The starting design is a 121-residue nanobody modelled against the bacterial UPF0235 protein VMP03_15980. All structures and binding effects described here are computed predictions, and none has been measured. Residues are numbered sequentially along each chain, not by an antibody scheme.

Target sequence: MAGEGVWRVGGDLLLDVRLTPRADRDRIDGPSTLSDDATVLAVRVRAVPEDGKANAALTMLLAKALGLPKSRVTLETGATQRRKTLRIADADDAVEAAVRALLAR

Starting nanobody: QVQLVESGGGLVQAGGSLRLSCAASGYTNDEMKVGWFRQAPGKEREGVAAMFGNSGSKLYADSVKGRFTISRDKGKNTVYLQMDSLKPEDTATYYCAARLPGDTGEGKTHWGQGTQVTVSS

The two are predicted to dock like this:
């Protein structure tokens, strides 16, 4: 559990990400290699950081990658920061395994 | 470096209440994610409750909803877990956890030493 980029609380997952906006593509890059013991999911999006556009692109990209409705992935913290926490609601075992696989790449 | 110290555990009969405290020292900020986890012998550590800085969002495991309340006293850098209507299955070592957001400092989860809660039937 130490250094983990995802916390499970009940049926919800709290996933830590580092978002790079204004990228050349939308991509889930995998775990960050620059952290001490910390693990975050590095994600890049084409969207600009203005007016919540990058945040919206992030949640949409994650929901699509996990096969979830957009409403199940929401931003909990970090609206104006690169490092963010996403909530993934009602995650079953398959969704949790998929999230953990993204962090294990 | 954030340091966390739990207190308030003990032995209590089923139906009773306990309040756990987690004193934080070192660097803290309003966006820090804080939570309580528990581990019973032979089982994996499980998340019980979590909250985010000043957003007001709180999450609970289904097994404790309506019985446990997480809260934070920002002025004293203390996180609480109020546990009511305790059941024998709540018996575990309870750990306070915190994880700093953004690009500042250490990005890992910081753990306390744990405090034992034993609920007798």
């Amino acid at each position: 559990m130490a250094g983990e980029g995802v916390w499970r609380v009940g049926g919800d997952l709290l996933l830590d990400v580092r978002l790079t906006p204004r990228a050349d593509r939308d991509r889930i890059d995998g775990p960050s290699t620059l952290s001490d013991d910390a693990t975050v999911l590095a994600v890049r999006v084409r969207a600009v950081p203005e007016d919540g556009k990058a945040n919206a692109a992030l949640t949409m990209l994650l929901a699509k990658a996990l096969g979830l409705p957009k409403s199940r992935v929401t931003l909990e913290t970090g609206a104006t920061q690169r490092r963010k926490t996403l909530r993934i609601a009602d995650a079953d075992d398959a969704v949790e395994a998929a999230v953990r696989a993204l962090l294990a790449r | 470096q954030v340091q966390l110290v739990e207190s308030g555990g003990g032995l209590v009969q089923a139906g009773g209440s306990l309040r756990l405290s987690c004193a934080a020292s070192g660097y803290t900020n309003d966006e820090m994610k804080v939570g309580w986890f528990r581990q019973a012998p032979g089982k994996e550590r499980e998340g019980v409750a979590a909250m985010f800085g000043n957003s007001g969002s709180k999450l609970y495991a289904d097994s404790v909803k309506g019985r446990f309340t997480i809260s934070r006293d920002k002025g004293k850098n203390t996180v609480y877990l109020q546990m009511d209507s305790l059941k024998p299955e709540d018996t575990a070592t309870y750990y306070c956890a915190a994880r700093l957001p953004g690009d500042t400092g250490e990005g890992k989860t910081h753990w306390g030493q744990g405090t034992q809660v034993t609920v007798s039937s």

The nanobody sits against the target's strands and adjoining loops. Its Lys33 (CDR1), Phe37 (framework), Ala97 and Thr109 (both CDR3) gather around target Trp7, while Lys33 and Arg99 (CDR3) form salt bridges with target Asp16. CDR2 covers the target surface around Leu14 and Glu76, and the CDR3 backbone hydrogen-bonds to target Arg83. Each variant is made from, and compared with, the best design so far, called the reference.

## Variant 1: F52Y, S57A

In CDR2, Phe52 packs against target Leu14, Glu76, Thr77 and Thr85, and Ser57 hydrogen-bonds to Glu76. The calculation disfavors the pair and yields no reliable pose. Alanine cannot keep the hydrogen bond, and the tyrosine hydroxyl may fit poorly, but the effects cannot be separated.

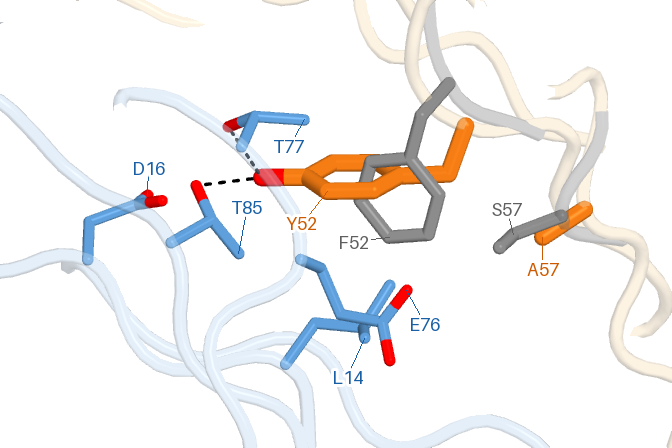
F52Y and S57A near target Leu14, Glu76 and Thr77, with old side chains gray, new ones orange and target residues blue. These views use one predicted model apiece and draw its polar contacts as dashes; the discussion ignores those that don't recur across predictions.

## Variant 2: G107K, T109I

In CDR3, the Gly107 backbone bonds to target Arg83, and Thr109 both contacts and hydrogen-bonds to target Trp7. This variant is strongly disfavored, and its placement is uncertain. Isoleucine lacks the bonding hydroxyl, and lysine may crowd a stretch of loop that runs close to the target.

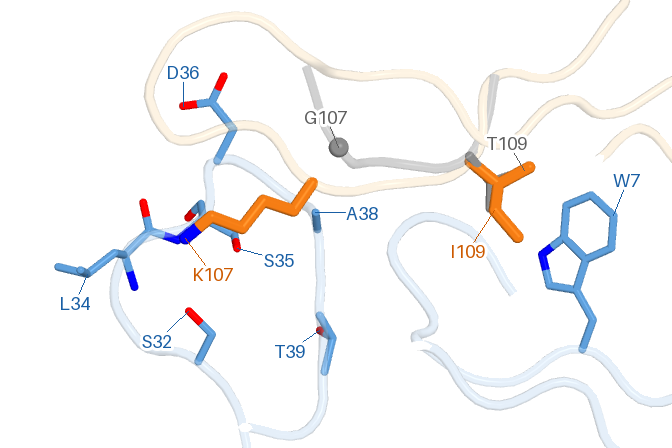
G107K and T109I laid onto the earlier pose, near target Trp7, Leu34 and Asp36.

## Variant 3: A98P, L100M, G102R

Within CDR3, Ala98 grazes target Trp7, Leu100 grazes target Arg83, and the Gly102 backbone bonds to that arginine. The calculation strongly disfavors the combination. No dependable pose emerges; proline might distort the base of the loop, or the new arginine might repel Arg83.

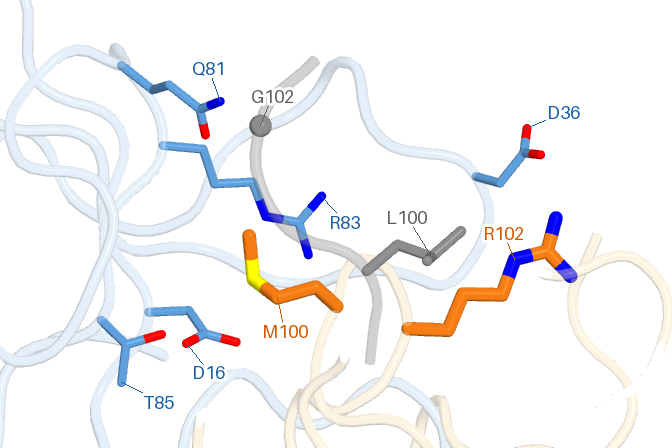
L100M and G102R laid onto the earlier pose, near target Gln81 and Arg83.

## Variant 4: S57R, E106G

Ser57 in CDR2 hydrogen-bonds to target Glu76, while Glu106 in CDR3 lies near the similarly charged target Asp36. The variant is favored by the calculation and becomes the reference.

Arg57 forms a salt bridge with Glu76 and packs against it and target Arg87, despite sharing the latter's charge. Binder Leu59 loses its Arg87 contact, and Gly106 only brushes target Ala38. Both the new charge pair and relief of the repulsion at Asp36 plausibly contribute.

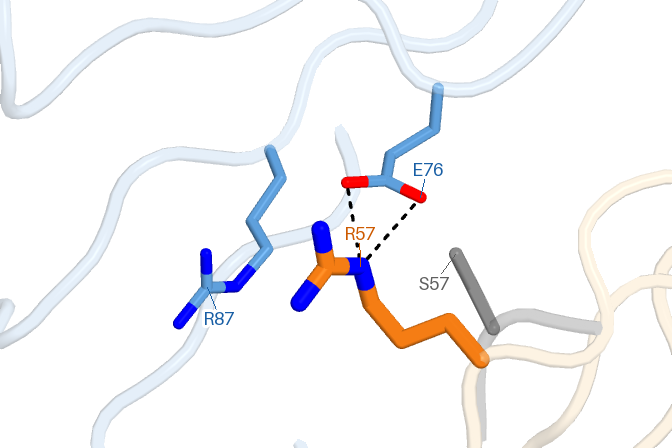
S57R with target Glu76 and Arg87.

## Variant 5: N54Y, A97Y, R99L

Asn54 in CDR2 lightly touches target Glu76 and Thr77. In CDR3, Ala97 rests on target Trp7, and Arg99 pairs with target Glu4 and Asp16. The set is heavily disfavored, with no trustworthy pose. Leucine cannot form those salt bridges, and tyrosine may be too large beside Trp7.

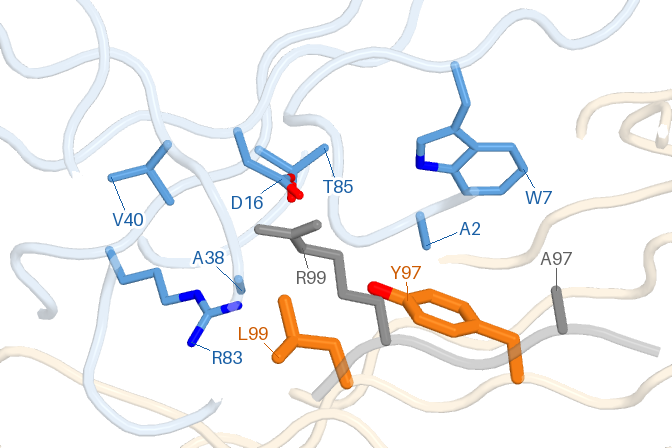
A97Y and R99L near target Trp7, Asp16 and Arg83.

## Variant 6: P101L, T109D

In CDR3, Pro101 makes marginal contact with target Gln81, and Thr109 lies against target Trp7 and hydrogen-bonds to it. The calculation favors this pair, and both mutations are carried forward.

Leu101 reaches target Thr77. Asp109 keeps both interactions with Trp7, although it sits near the negative target Asp16. Binder Asp103 gains hydrogen bonds to target Gln81 and Arg82, while binder Lys33 and Leu59 lose some packing. Removing the proline may let the loop settle better, though neither mutation is tested alone.

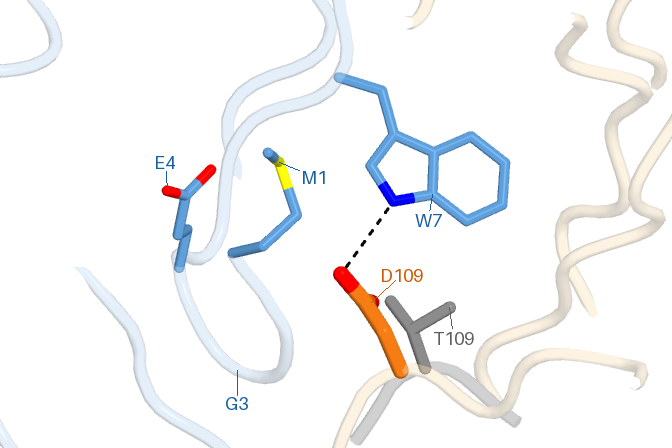
T109D with target Gly3, Glu4 and Trp7.

## Variant 7: V34I, G35N, D103H

Val34 and Gly35 in CDR1 scarcely contact target Trp7, whereas Asp103 in CDR3 hydrogen-bonds along target Gln81, Arg82 and Arg83. The result is strongly disfavored and cannot be placed reliably. Histidine removes a negative charge from a basic patch, and a side chain at position 35 may lack room.

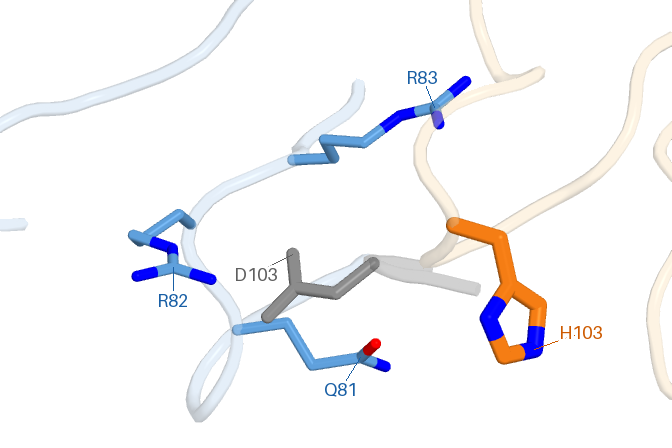
D103H laid onto the earlier pose, beside target Gln81, Arg82 and Arg83.

## Variant 8: N54H, A97S

Asn54 in CDR2 has no persistent target contact, and Ala97 in CDR3 packs against target Trp7. The calculation disfavors the variant. His54 is equally detached and Ser97 still meets Trp7, while small contacts elsewhere are both gained and lost. A hydroxyl may suit the aromatic ring less than a methyl does, but the contacts give no clear explanation.

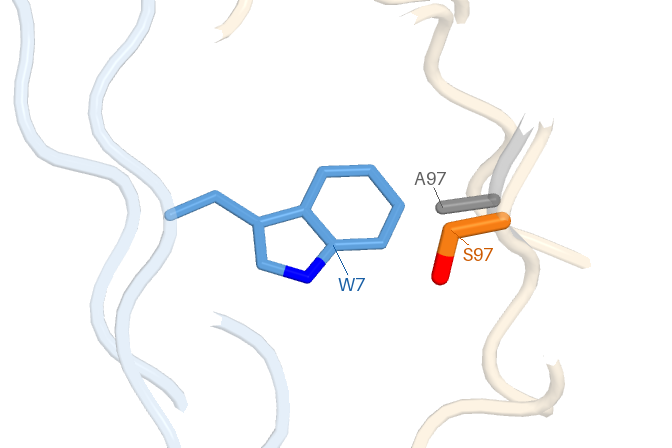
A97S with target Trp7.

## Variant 9: L59G, G102P

Leu59 in CDR2 covers target Asp12 and Leu14, and Gly102 in CDR3 skims target Gln81 and Arg83. This pair is disfavored by the calculation. Pro102 packs on Arg83, but Gly59 retains only faint contact. Binder Phe52 trades target Thr77 and Thr85 for Asp12 and Arg87, suggesting that CDR2 rearranges around the gap left by leucine.

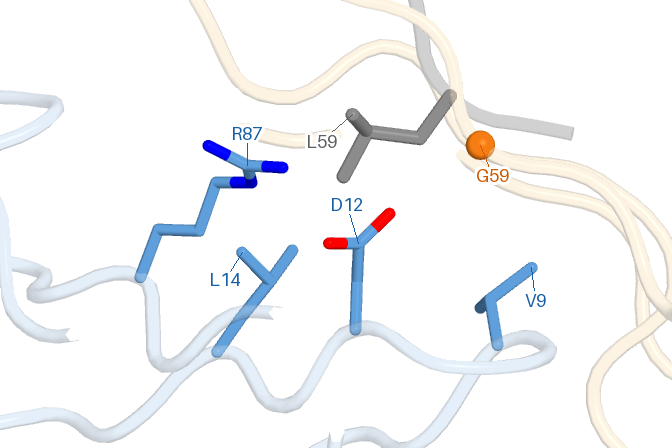
L59G with target Val9, Asp12, Leu14 and Arg87.

## Variant 10: G35W, F52M, G105A

Gly35 (CDR1) grazes target Trp7, Phe52 (CDR2) covers target Leu14 and its neighbors, and Gly105 (CDR3) grazes target Asp36 and Arg83. The calculation strongly disfavors these mutations and finds no settled pose. Tryptophan may overfill the space beside Trp7, and methionine gives up a flat packing surface.

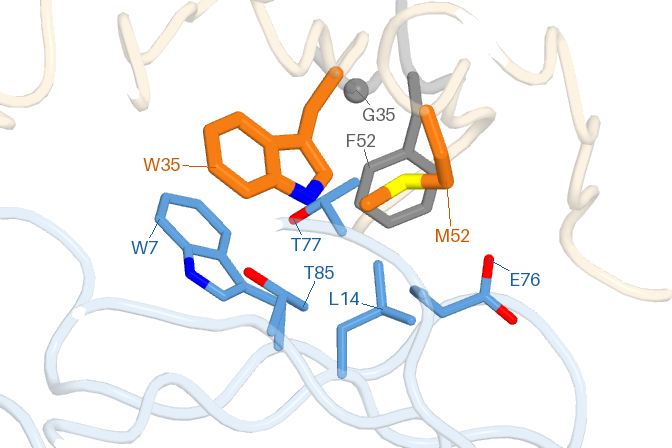
G35W and F52M near target Trp7, Leu14 and Thr77.

## Variant 11: K33Y, G102L, G105Y

Lys33 in CDR1 lies on target Trp7 and forms a salt bridge with target Asp16. In CDR3, Gly102 and Gly105 make only glancing contacts around target Arg83. The variant is favored, and all three mutations enter the reference.

Tyr33 packs against target Trp7, Leu14 and Thr85 and hydrogen-bonds to Asp16. Binder Arg99 keeps its Asp16 salt bridge and gains contacts with Trp7 and the target Gly3 backbone. Leu102 and Tyr105 make little or no contact. A ring that fills a hydrophobic patch while still bonding to Asp16 is therefore the likeliest explanation, although K33Y is not isolated.

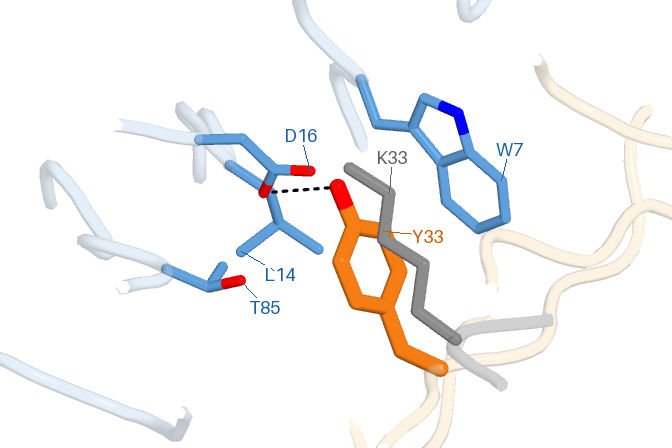
K33Y with target Trp7, Leu14, Asp16 and Thr85.

## Variant 12: K58T, G107T, K108A

Lys58 in CDR2 has no lasting target contact. In CDR3, Gly107 and Lys108 hydrogen-bond to target Asp36, and Lys108 also packs against it and target Ala38. The calculation disfavors this set by a wide margin.

Thr58 remains unengaged, Thr107 meets target Val40 instead, and Ala108 hardly reaches the target. The Asp36 bonds disappear, as does the backbone bond from binder Leu100 to target Arg83, suggesting that CDR3 loses its anchoring.

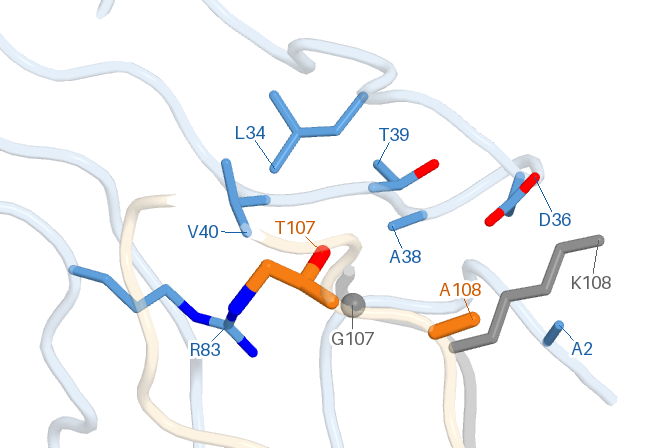
G107T and K108A near target Asp36, Ala38 and Val40.

## Variant 13: R99K, G107T

In CDR3, Arg99 packs on target Trp7, pairs with target Asp16 and bonds to the backbone of target Gly3 and Gly5. The Gly107 backbone bonds to target Asp36. The pair is strongly disfavored.

Lys99 preserves the packing and salt bridge but not the backbone bonds, probably because it lacks arginine's branched array of donors. Thr107 makes only light contacts, and binder Leu100 and Gly106 lose their bonds to target Arg83.

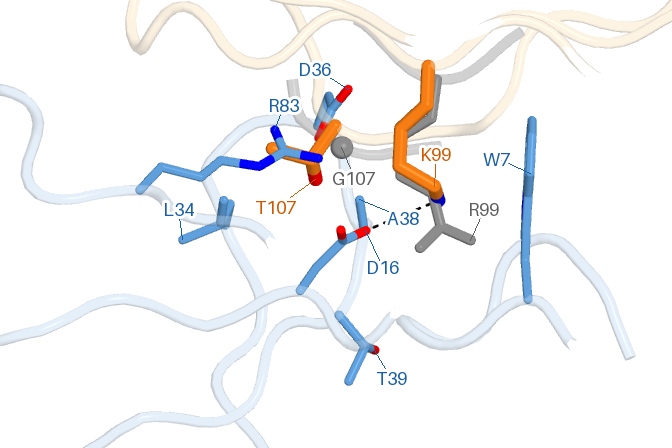
R99K and G107T with target Trp7, Asp16, Asp36 and Arg83.

## Variant 14: V34Y, R99K, G107T

The same CDR3 mutations, at the residues bonding to target Asp16 and Asp36, are joined by V34Y in CDR1, where valine brushes target Trp7. The calculation disfavors this variant, though less severely than variant 13.

Thr107 now hydrogen-bonds to target Asp36 and Arg83, but Lys99 still lacks the backbone bonds and lies near the positive Arg83. Tyr34 hardly touches the target, so any compensation it provides is probably indirect.

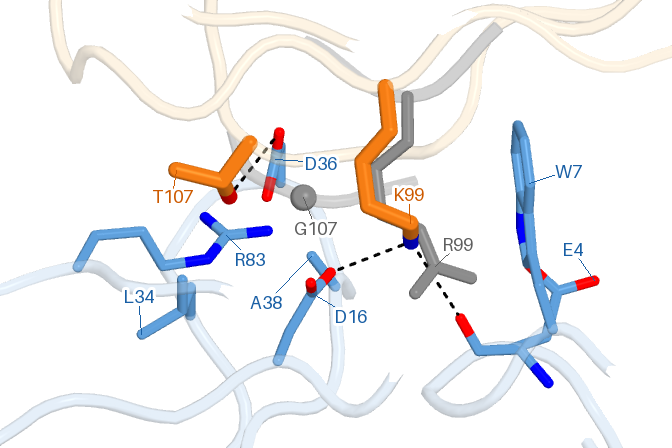
R99K and G107T with target Asp16, Leu34, Asp36 and Arg83.

## Variant 15: M32N, R99K, G107T

Here the mutations at Arg99 and Gly107, the partners of target Asp16 and Asp36, accompany a change at CDR1 Met32, which has no stable target contact. The combination is heavily disfavored.

Asn32 gains hydrogen bonds to target Thr77 and Thr85. However, Lys99 loses the Asp16 salt bridge, and Thr107 moves to target Thr39 and Val40. The new CDR1 bonds apparently cannot offset a disturbed CDR3.

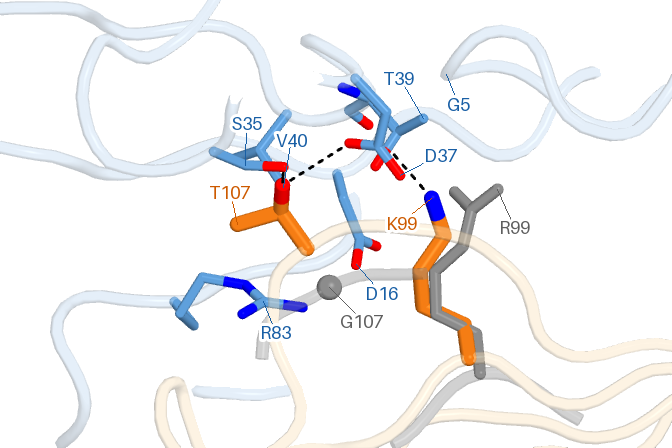
R99K and G107T with target Asp16, Thr39 and Val40.

## Variant 16: E31I, R99K

Glu31 in CDR1 hydrogen-bonds to target Thr77, and Arg99 in CDR3 links target Asp16 to the Gly3 and Gly5 backbone. The calculation strongly disfavors the pair.

Ile31 loses steady contact, and Lys99 keeps the salt bridge without the backbone bonds. Binder Leu59, Leu100 and Leu101 also lose contacts. Every R99K variant is disfavored, with or without G107T, which suggests that charge alone is insufficient here, although R99K never appears by itself.

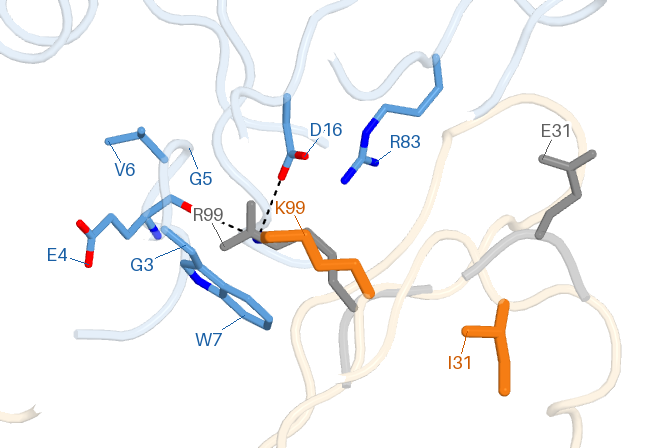
E31I and R99K, with target Gly3, Gly5, Trp7 and Asp16.

## Variant 17: G35T, Y105Q

Gly35 in CDR1 just touches target Trp7, as Tyr105 in CDR3 does target Asp36. This variant is strongly disfavored by the calculation.

The pose shifts: binder Tyr33 loses target Leu14 and Asp16, and binder Ala97 leaves Trp7. Thr35 makes only faint contacts, and Gln105 makes no steady ones. Together with the asparagine and tryptophan variants, this suggests that position 35 has little room for a side chain, though each carried other mutations.

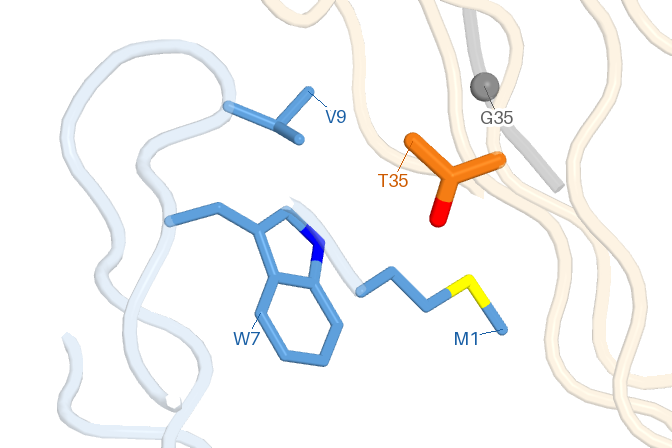
G35T with target Met1, Trp7 and Val9.

## The resulting design

Variant 11 is the best design overall. It carries K33Y, S57R, P101L, G102L, G105Y, E106G and T109D, has a confidently predicted interface, and is strongly favored over the start.

Final nanobody: QVQLVESGGGLVQAGGSLRLSCAASGYTNDEMYVGWFRQAPGKEREGVAAMFGNSGRKLYADSVKGRFTISRDKGKNTVYLQMDSLKPEDTATYYCAARLLLDTYGGKDHWGQGTQVTVSS

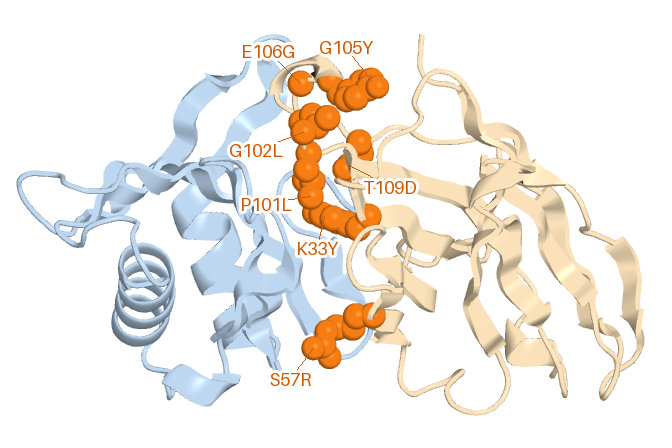
The final complex, with the target pale blue, the binder pale orange and side chains that differ from the start as orange spheres.

The predictions favor a close fit around target Trp7, supplied by binder Tyr33, Phe37, Ala97, Arg99 and Asp109. Position 33 suits an aromatic ring that also bonds to target Asp16, and position 109 suits a small hydrogen-bond acceptor. Position 99 appears to need arginine, which reaches both Asp16 and the target's N-terminal backbone.

Around target Leu14, they favor hydrophobic cover from binder Phe52 and Leu59, with Arg57 pairing with target Glu76 and Glu31, Asn54 and Leu101 meeting target Thr77. CDR3 completes the interface through backbone bonds from Leu100 and Gly106 to target Arg83, bonds from Gly107 and Lys108 to target Asp36, and a salt bridge from Asp103 to target Arg18.

Because mutations were tested in groups, preferences at single positions remain inferences. The predictions argue against adding side chains at binder Gly35 or Gly107, enlarging Ala97, replacing Phe52 or Arg99, stripping back Leu59 or Lys108, and leaving an acidic residue at position 106 beside target Asp36.